Substitutions in an antibody Fv against a YlxR family protein

The target is a YlxR family protein from Thermodesulfobacteriota, possibly a single domain of it: MRNPARSSREKQMVRTCVGCGGKFTKSELIRYVWCDSGPVPDPAQRALGRGAYCCKQKKCSDRFLKKRKIWRRVFRLSSDL

The starting Fv, with heavy and light chains each numbered sequentially, is: VH: QVQLVQSGAEVKKPGSSVKVSCKASGGSSSSRTISWVRQAPGQGLEWMGWIHLRRGLPNYAQKFQGRVIITADESSNTAYMELNSLKSEDTAVYYCAKPEKVKEKKGGKEEKFEKMIWGQGTMVTVSS VL: DIVLTQTPLSLPVSLGDQASISCRSSQSLSEDFYRDNFHWYLQKPGQSPKLLIYKISNRASGVPDRFSGSGSGTDFTLKISRVEAEDLGVYFCSQKQLFMRYTFGAGTKLELK

This is the structural model for those sequences.
């Protein structure tokens, strides 16, 4: 059964983890924003700008946070990091 | 060139608070982040935290969590560091610092890196 | 967080001596992000720190060739082949970590005997 809108609030609370590609609620994820030279946690999930979400598992955070090449794609940055 | 100008020296009593300002001005800047670093007399540098001048998002060193409040005013390009419940051990020069991306030639090759631009420092003396 | 441990904390010398300063990291700095952000600063009395060596081994503009930096993994070294009076001051190693968090060594005071 396809439900196009369970509730607008529930749908807005789901994001894709940049580490594993899984879908999670925002409360299960850490939001990161780009600040000059790297991702920075946004625990309130309210900072301006493009956000990236990553689940709290070490495998996912390591894949995302320790590989600078991934940041360019995730945050849609120019090539001059 | 970007310059960081800090507020003047202060003398404080134990138990009080201090708020130091740091205004970024001049030139273009590759970064909108201001860090705060202190140095007690004869001691090393202690990083205290940073803030982004537009986004906010203060980030604190664990040692200072709960005692330091870092804020920003984007319209004046100014960051502030407030340290509460002062003790004599907080006597130090307080620096603001800003990362700056630079290019330098080394042996005919271009090297890209990031260095810190430092303010002049603000002496805060805590004495009874 | 990464901890940087400098030794010695005080280094008395005579002019013309060779000097060697060590900085040890609590974690291996094998990834390019960390190696690209490991620097040495010199702070002269009454002044703000000034960049001396960037990316472990590259002299900043205007730094004499008697200064050299080296190291990998957890162990990093700054050497001065022949100390001059203008070299006196405090030397700090510096590292940028994730989330733009910084750490510094405690400093090594290079001073006359």
């Amino acid at each position: 059964m396809r439900n196009p809108a369970r509730s607008s609030r529930e749908k807005q609370m789901v994001r894709t983890c940049v580490g594993c590609g899984g879908k999670f609620t925002k409360s299960e994820l850490i939001r990161y924003v780009w600040c000059d030279s790297g991702p920075v946690p946004d625990p309130a999930q309210r900072a301006l700008g493009r956000g990236a979400y990553c689940c709290k598992q070490k495998k996912c955070s390591d894949r995302f946070l320790k590989k600078r090449k991934i940041w360019r794609r995730v945050f849609r940055l120019s090539s001059d990091l | 060139q970007v310059q960081l100008v800090q507020s003047g020296a202060e003398v404080k009593k134990p138990g009080s608070s201090v708020k130091v300002s740091c205004k970024a001005s001049g030139g273009s800047s590759s970064s909108r982040t201001i860090s705060w670093v202190r140095q007690a007399p004869g001691q090393g540098l202690e990083w205290m935290g940073w803030i982004h001048l537009r986004r906010g998002l203060p980030n604190y060193a664990q040692k200072f969590q709960g005692r330091v409040i870092i804020t920003a005013d984007e319209s004046s390009n100014t960051a502030y560091m407030e340290l509460n419940s002062l003790k004599s051990e907080d006597t130090a020069v307080y620096y603001c610092a800003k990362p700056e991306k630079v290019k330098e030639k080394k042996g005919g090759k271009e090297e890209k890196f990031e260095k810190m631009i430092w303010g002049q420092g603000t002496m805060v003396t805590v004495s009874s | 967080d990464i901890v940087l441990t400098q030794t010695p904390l005080s280094l008395p010398v005579s002019l013309g001596d060779q000097a060697s300063i060590s900085c040890r990291s609590s974690q291996s700095l094998s990834e390019d992000f960390y190696r690209d952000n490991f620097h040495w600063y010199l702070q002269k009395p009454g002044q703000s720190p000034k960049l001396l060596i960037y990316k472990i081994s590259n002299r900043a503009s205007g730094v004499p060739d008697r200064f050299s930096g080296s190291g990998s993994g957890t162990d990093f070294t700054l050497k001065i082949s022949r100390v001059e009076a203008e070299d006196l001051g405090v030397y700090f190693c510096s590292q940028k970590q994730l989330f733009m968090r910084y750490t510094f060594g405690a400093g090594t005071k290079l001073e006359l005997k």

All structures and binding effects described here are computed predictions, not measurements.

The first mutant combines heavy S31T with light D32F/D36Q/F99L, and the predicted effect is unfavorable for binding. In the parent, heavy Ser31 hydrogen-bonds to target Asp36. Light Asp36 forms a salt bridge with target Arg68, which light Asp32 only grazes, and light Phe99 in CDR-L3 rests against target Tyr32, Pro41 and Leu65. The mutant cannot be placed reliably on the target. Removing two acids near an arginine and shrinking a hydrophobic contact could both hurt, but we cannot apportion the blame.

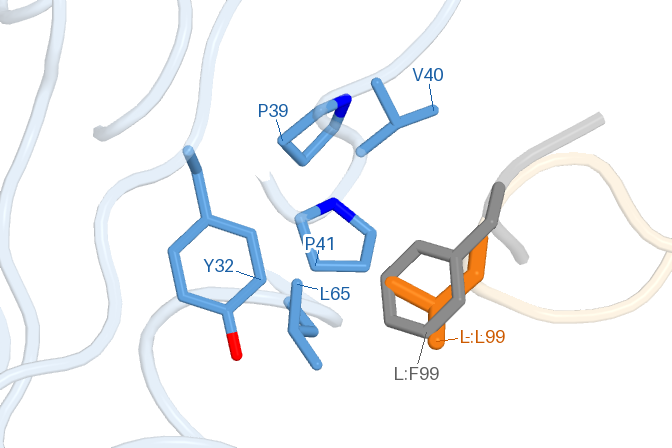
Light F99L beside target Tyr32, Pro41 and Leu65, with the old side chain in gray, the new one in orange and target residues in blue. Here and below, any dashes link polar atoms that lie close in one sampled model; some don't hold up in repeat predictions, and the text doesn't count them.

If you make heavy R55V in CDR-H2, predicted binding stays about where it was. The arginine lies against target Val33 and hydrogen-bonds to the backbone of Trp34 and Leu48, whereas valine simply touches target Ala47. Heavy Leu57 and light Phe99 gain contact with target Val40, while the light chain loses its contact with target Trp71 and its salt bridge to Arg68. These gains and losses may roughly cancel, and the parent is kept.

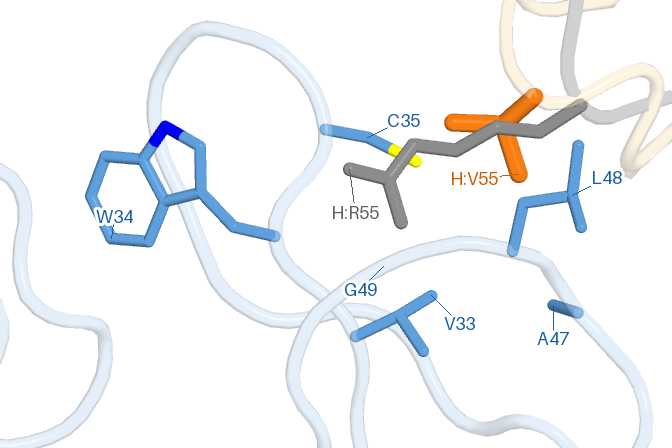
Heavy R55V with target Val33, Trp34, Ala47 and Leu48.

Given light N37S, modelled binding stays level. Neither asparagine nor serine at this CDR-L1 position makes lasting contact with the target, which probably explains the indifference. The substitution is not retained.

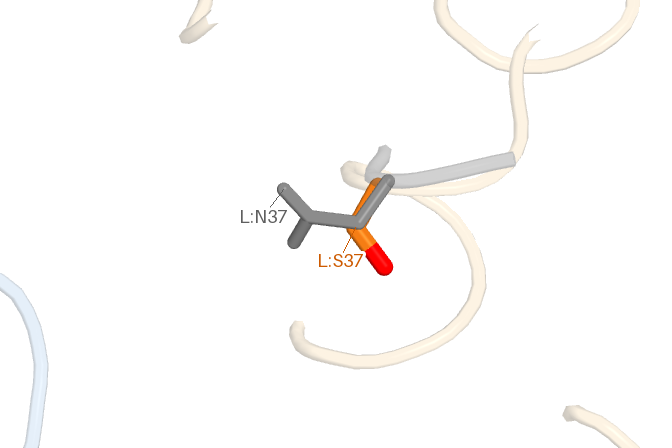
Light N37S, with no target residue near enough to be drawn.

With heavy R32Y/T33E/L57V and light F99I, predicted affinity falls steeply. In the parent, heavy Arg32 and Thr33 both hydrogen-bond to target Asp36 through their backbones, and Thr33 adds a side-chain bond. Heavy Leu57 just brushes target Ala47. No dependable bound arrangement emerges for the mutant. A glutamate next to the target's aspartate should be repulsive, but light Phe99 loses its ring at the same time, so either could be responsible.

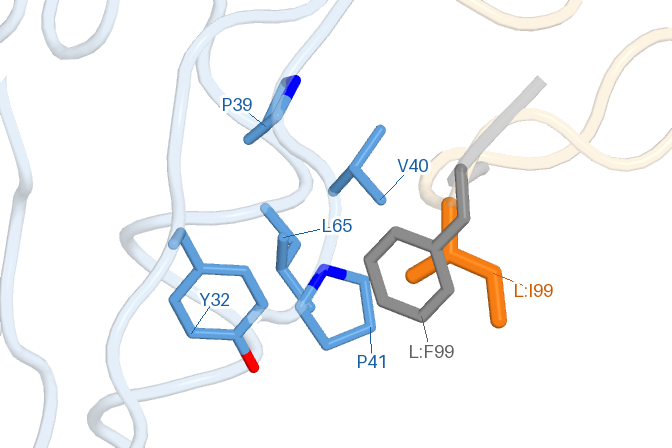
Light F99I with target Tyr32, Pro41 and Leu65.

Light F99K, on its own, is predicted to be strongly unfavorable for binding. The lysine mutant has no trustworthy placement to inspect, but the damage now traces to one position. Target Tyr32, Pro41 and Leu65 offer a largely nonpolar surface that suits a phenyl ring, and a flexible, charged side chain is presumably a poor replacement.

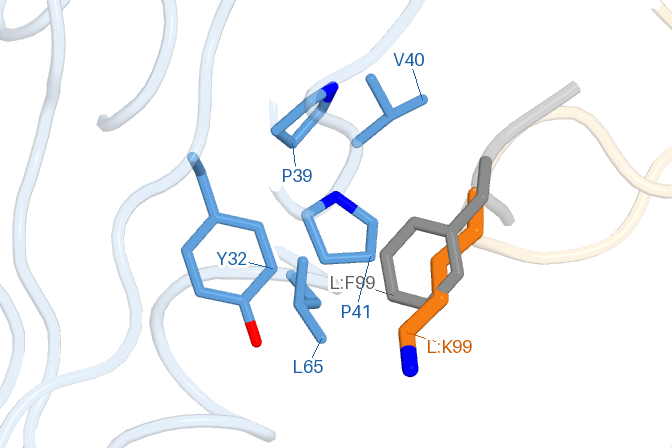
Light F99K with target Tyr32, Pro41 and Leu65.

Make light F99V instead, and computed binding goes down sharply, again without a well-defined complex. Valine is nonpolar, so charge cannot be the whole story at this position. The likely requirement is a side chain large and flat enough to reach all three of the phenylalanine's partners.

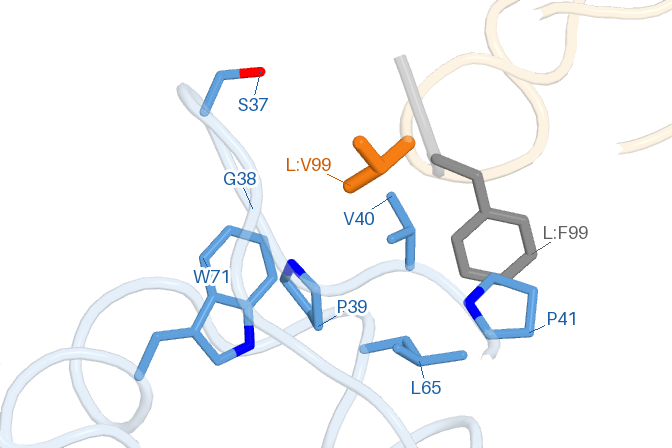
Light F99V with target Val40, Pro41, Leu65 and Trp71.

Given light D32S/F33Y/D36K/F99Y, predicted binding drops. In the parent, light Phe33 lies against target Arg68 and Trp71, with the two light-chain aspartates close to the same arginine. The mutant removes one acid, turns the salt-bridging one into a lysine and adds a hydroxyl to each ring. Its position on the target is uncertain. Charge reversal beside target Arg68 is a reasonable suspect, and we cannot tell whether tyrosine alone would be tolerated at light 99.

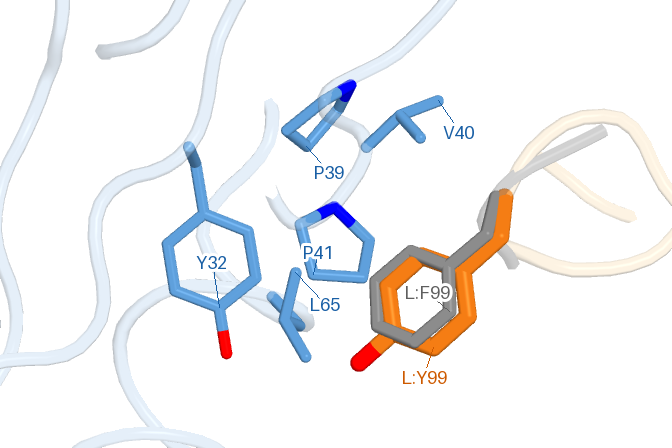
Light F99Y with target Tyr32, Pro41 and Leu65.

With heavy R55Y and light S30D/E31D/M100L, expected affinity stays roughly where it was. Heavy Tyr55 spreads over target Val33, Cys35, Ala47 and Leu48, keeping the backbone hydrogen bond to Leu48 but not the one to Trp34. Light position 31 trades contact with target Lys66 for a salt bridge to Arg68, while position 30 stays unengaged. Light Leu100 keeps the methionine's contacts with target Cys35 and Asp36 and, along with light Phe99, reaches Val40. Heavy Trp50, however, loses target Cys35. The extra contacts bring no clear net gain, so the parent stands.

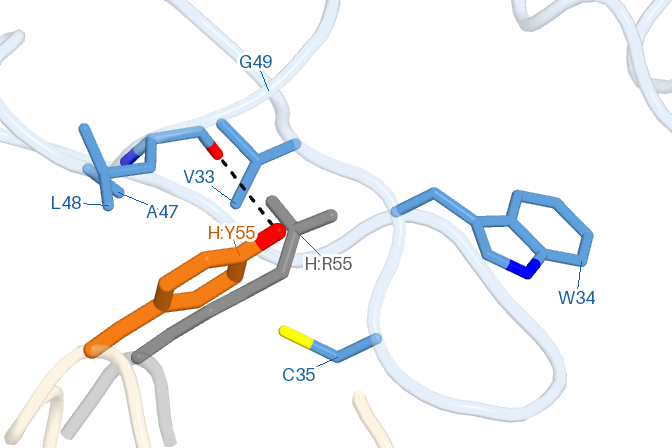
Heavy R55Y with target Val33, Cys35, Ala47 and Leu48.

Light K96M, in CDR-L3, comes out favorable for predicted binding. The lysine hydrogen-bonds to target Ser37, and methionine packs against that residue instead. Light Met100 now touches target Ser37 too, and heavy Lys101 gains a hydrogen bond to the backbone of target Asp36. Burying a charge is costly, and a neutral side chain of similar length may let this target loop settle more comfortably. This mutant becomes the parent.

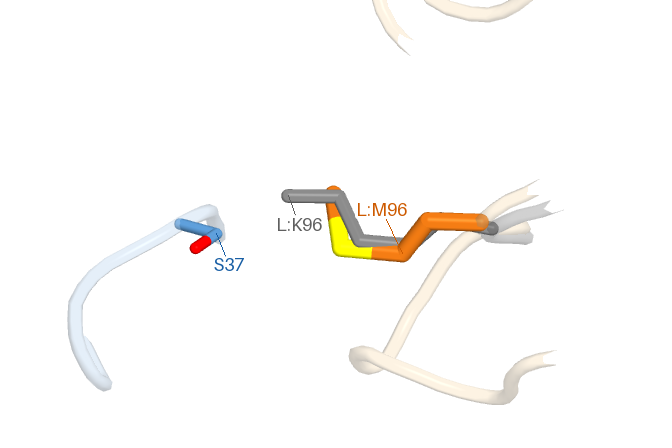
Light K96M beside target Ser37.

If you make heavy R55K in that background, predicted binding goes up. In this parent, the arginine hydrogen-bonds to the backbone of target Trp34 and Leu48. Lysine keeps the first bond and lies against Leu48. Since valine and tyrosine appeared tolerated earlier, positive charge seems inessential here. Lysine may simply fit a little differently while still donating a hydrogen bond, though the contacts do not really explain the gain. The substitution is carried forward.

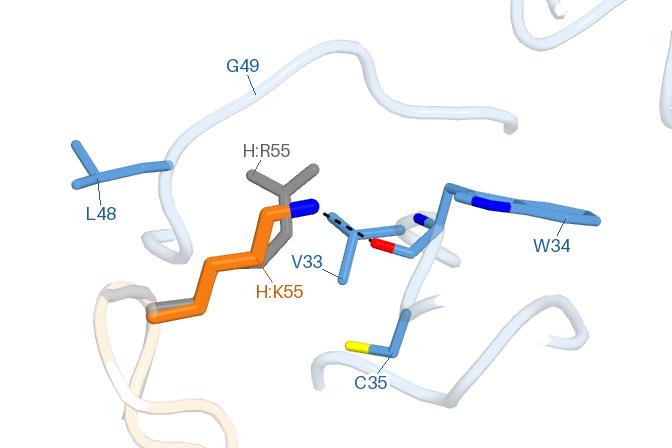
Heavy R55K with target Val33, Trp34 and Leu48.

Given heavy E114D in CDR-H3, computed binding holds level. Both acids hydrogen-bond to target Ser37, so the interaction apparently survives the loss of a methylene. The parent keeps its glutamate.

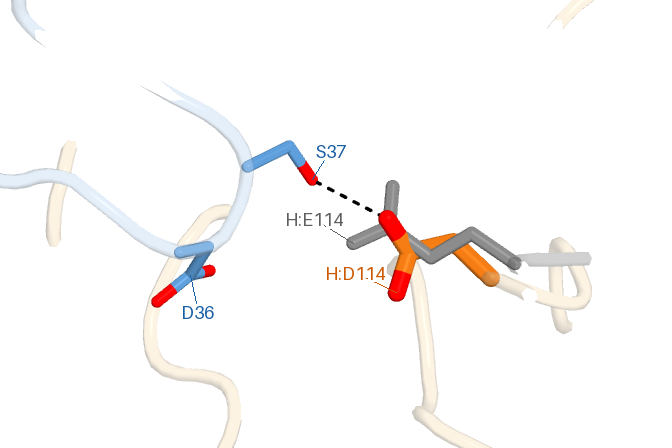
Heavy E114D with target Asp36 and Ser37.

With heavy S31R/K112R/F113W and light F33W, predicted affinity barely moves. Heavy Arg31 lies against target Asp36 and bonds to its backbone, replacing the serine's hydrogen bond. Heavy position 112 shifts from target Asp80 to the backbone of Ser79 and Leu81, but brings its charge close to target Arg72. Heavy position 113 remains out of steady contact. Light Trp33 keeps target Arg68 and Trp71 and adds Ser37. Meanwhile, heavy Lys101 and Glu114 lose their hydrogen bonds to the target, and heavy Lys103 loses a salt bridge to target Asp80. The exchange looks about even, and none of it is kept.

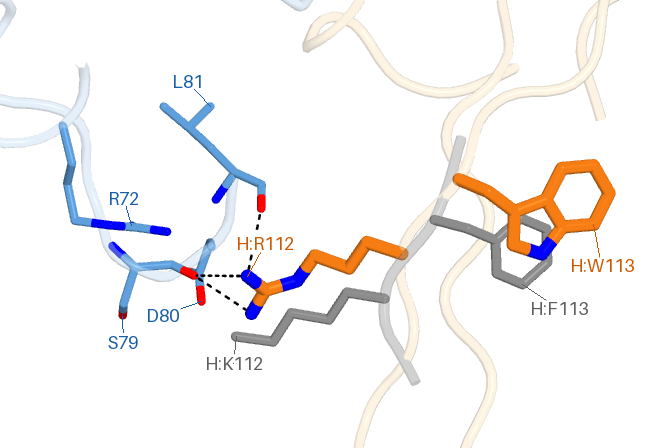
Heavy K112R/F113W with target Arg72, Ser79, Asp80 and Leu81.

Heavy S31Y/K101R/K106V with light M100L has a favorable predicted effect on binding. Heavy Tyr31 packs against target Asp36 where serine made a hydrogen bond. Heavy Arg101 keeps the lysine's contact with target Leu81 but not its bond to the Asp36 backbone, and heavy position 106 has no stable contact before or after. Light Leu100 touches only target Cys35, whereas methionine also reached Asp36 and Ser37. Heavy Lys103 loses its salt bridge, and light Met96 its contact with target Ser37. With so much lost, the contacts do not account for the improvement, and no single substitution can take credit. All four pass into the new parent.

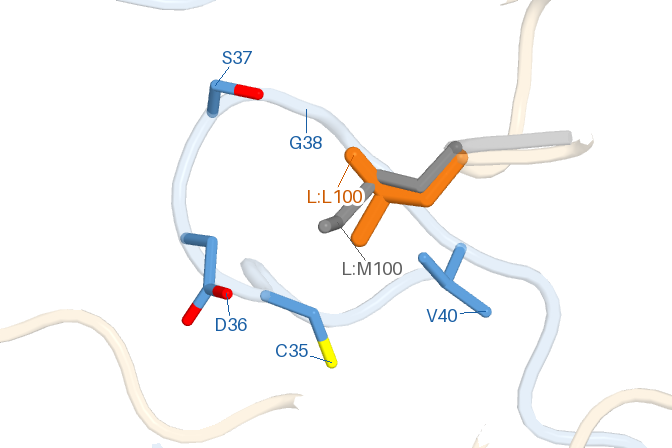
Light M100L with target Cys35, Asp36 and Ser37.

If you make heavy V102G, modelled binding stays put. Neither residue engages the target consistently, and any added flexibility in CDR-H3 seems to matter little. The parent is unchanged.

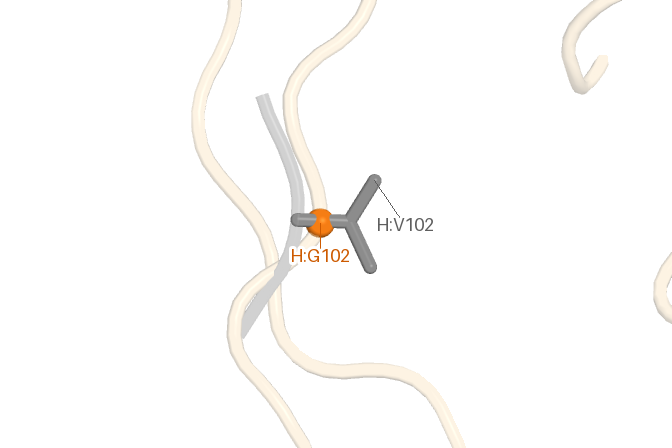
Heavy V102G, which has no target residue close enough to show.

Given light F33D, predicted binding drops heavily. Phenylalanine contacts both target Arg68 and Trp71, while aspartate touches only the arginine and forms no salt bridge with it. An acid looks sensible beside arginine, but this position probably needs a broad ring to pack against the tryptophan as well. That fits the apparent tolerance of light Trp33 earlier. Phenylalanine stays.

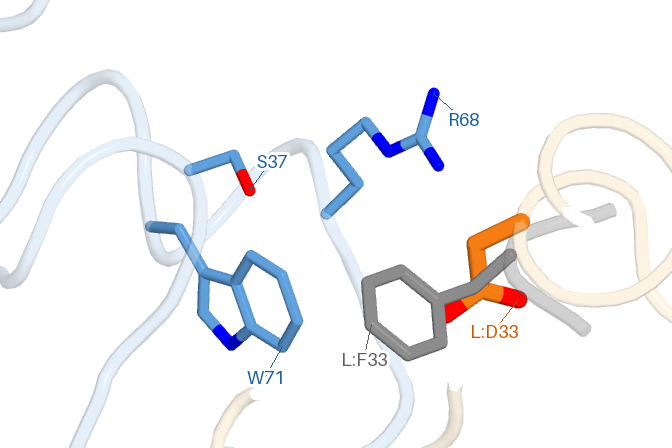
Light F33D with target Ser37, Arg68 and Trp71.

The best design carries heavy S31Y/R55K/K101R/K106V and light K96M/M100L. It has a confidently modelled interface and is predicted to bind far better than the starting Fv: VH: QVQLVQSGAEVKKPGSSVKVSCKASGGSSSYRTISWVRQAPGQGLEWMGWIHLRKGLPNYAQKFQGRVIITADESSNTAYMELNSLKSEDTAVYYCAKPERVKEKVGGKEEKFEKMIWGQGTMVTVSS VL: DIVLTQTPLSLPVSLGDQASISCRSSQSLSEDFYRDNFHWYLQKPGQSPKLLIYKISNRASGVPDRFSGSGSGTDFTLKISRVEAEDLGVYFCSQMQLFLRYTFGAGTKLELK

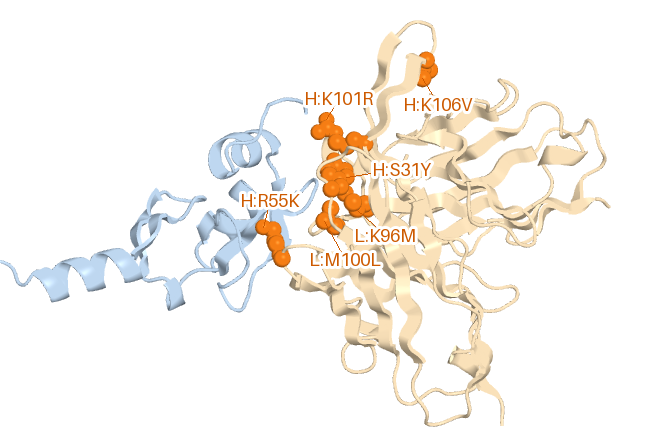
The whole final complex, with the target in pale blue, the binder in pale orange and side chains that differ from the start as orange spheres.

Taken together, the predictions favor aromatic side chains at two light-chain positions: Phe99 against target Tyr32, Pro41 and Leu65, and Phe33 against target Arg68 and Trp71. Lysine or valine at the first, and aspartate at the second, are the clearest things to avoid. The favored design also keeps light Leu98 against target Leu65 and Trp71, and the light Asp36 salt bridge to target Arg68, although neither is substituted alone.

Around target Cys35, the predictions favor a design with packing from heavy Trp50, heavy His52 and light Leu100. Target Asp36 is held by hydrogen bonds from heavy Arg32 and Thr33, with heavy Tyr31 alongside, and adding an acid there looks risky. Near target Ser37, methionine is preferred to lysine at light 96, and either acid serves at heavy 114. Heavy 55 accepts varied side chains, with lysine giving a predicted gain beside the target backbone at Trp34 and Leu48. Single substitutions away from the target make little predicted difference, and extra contacts alone are no guarantee of a better design.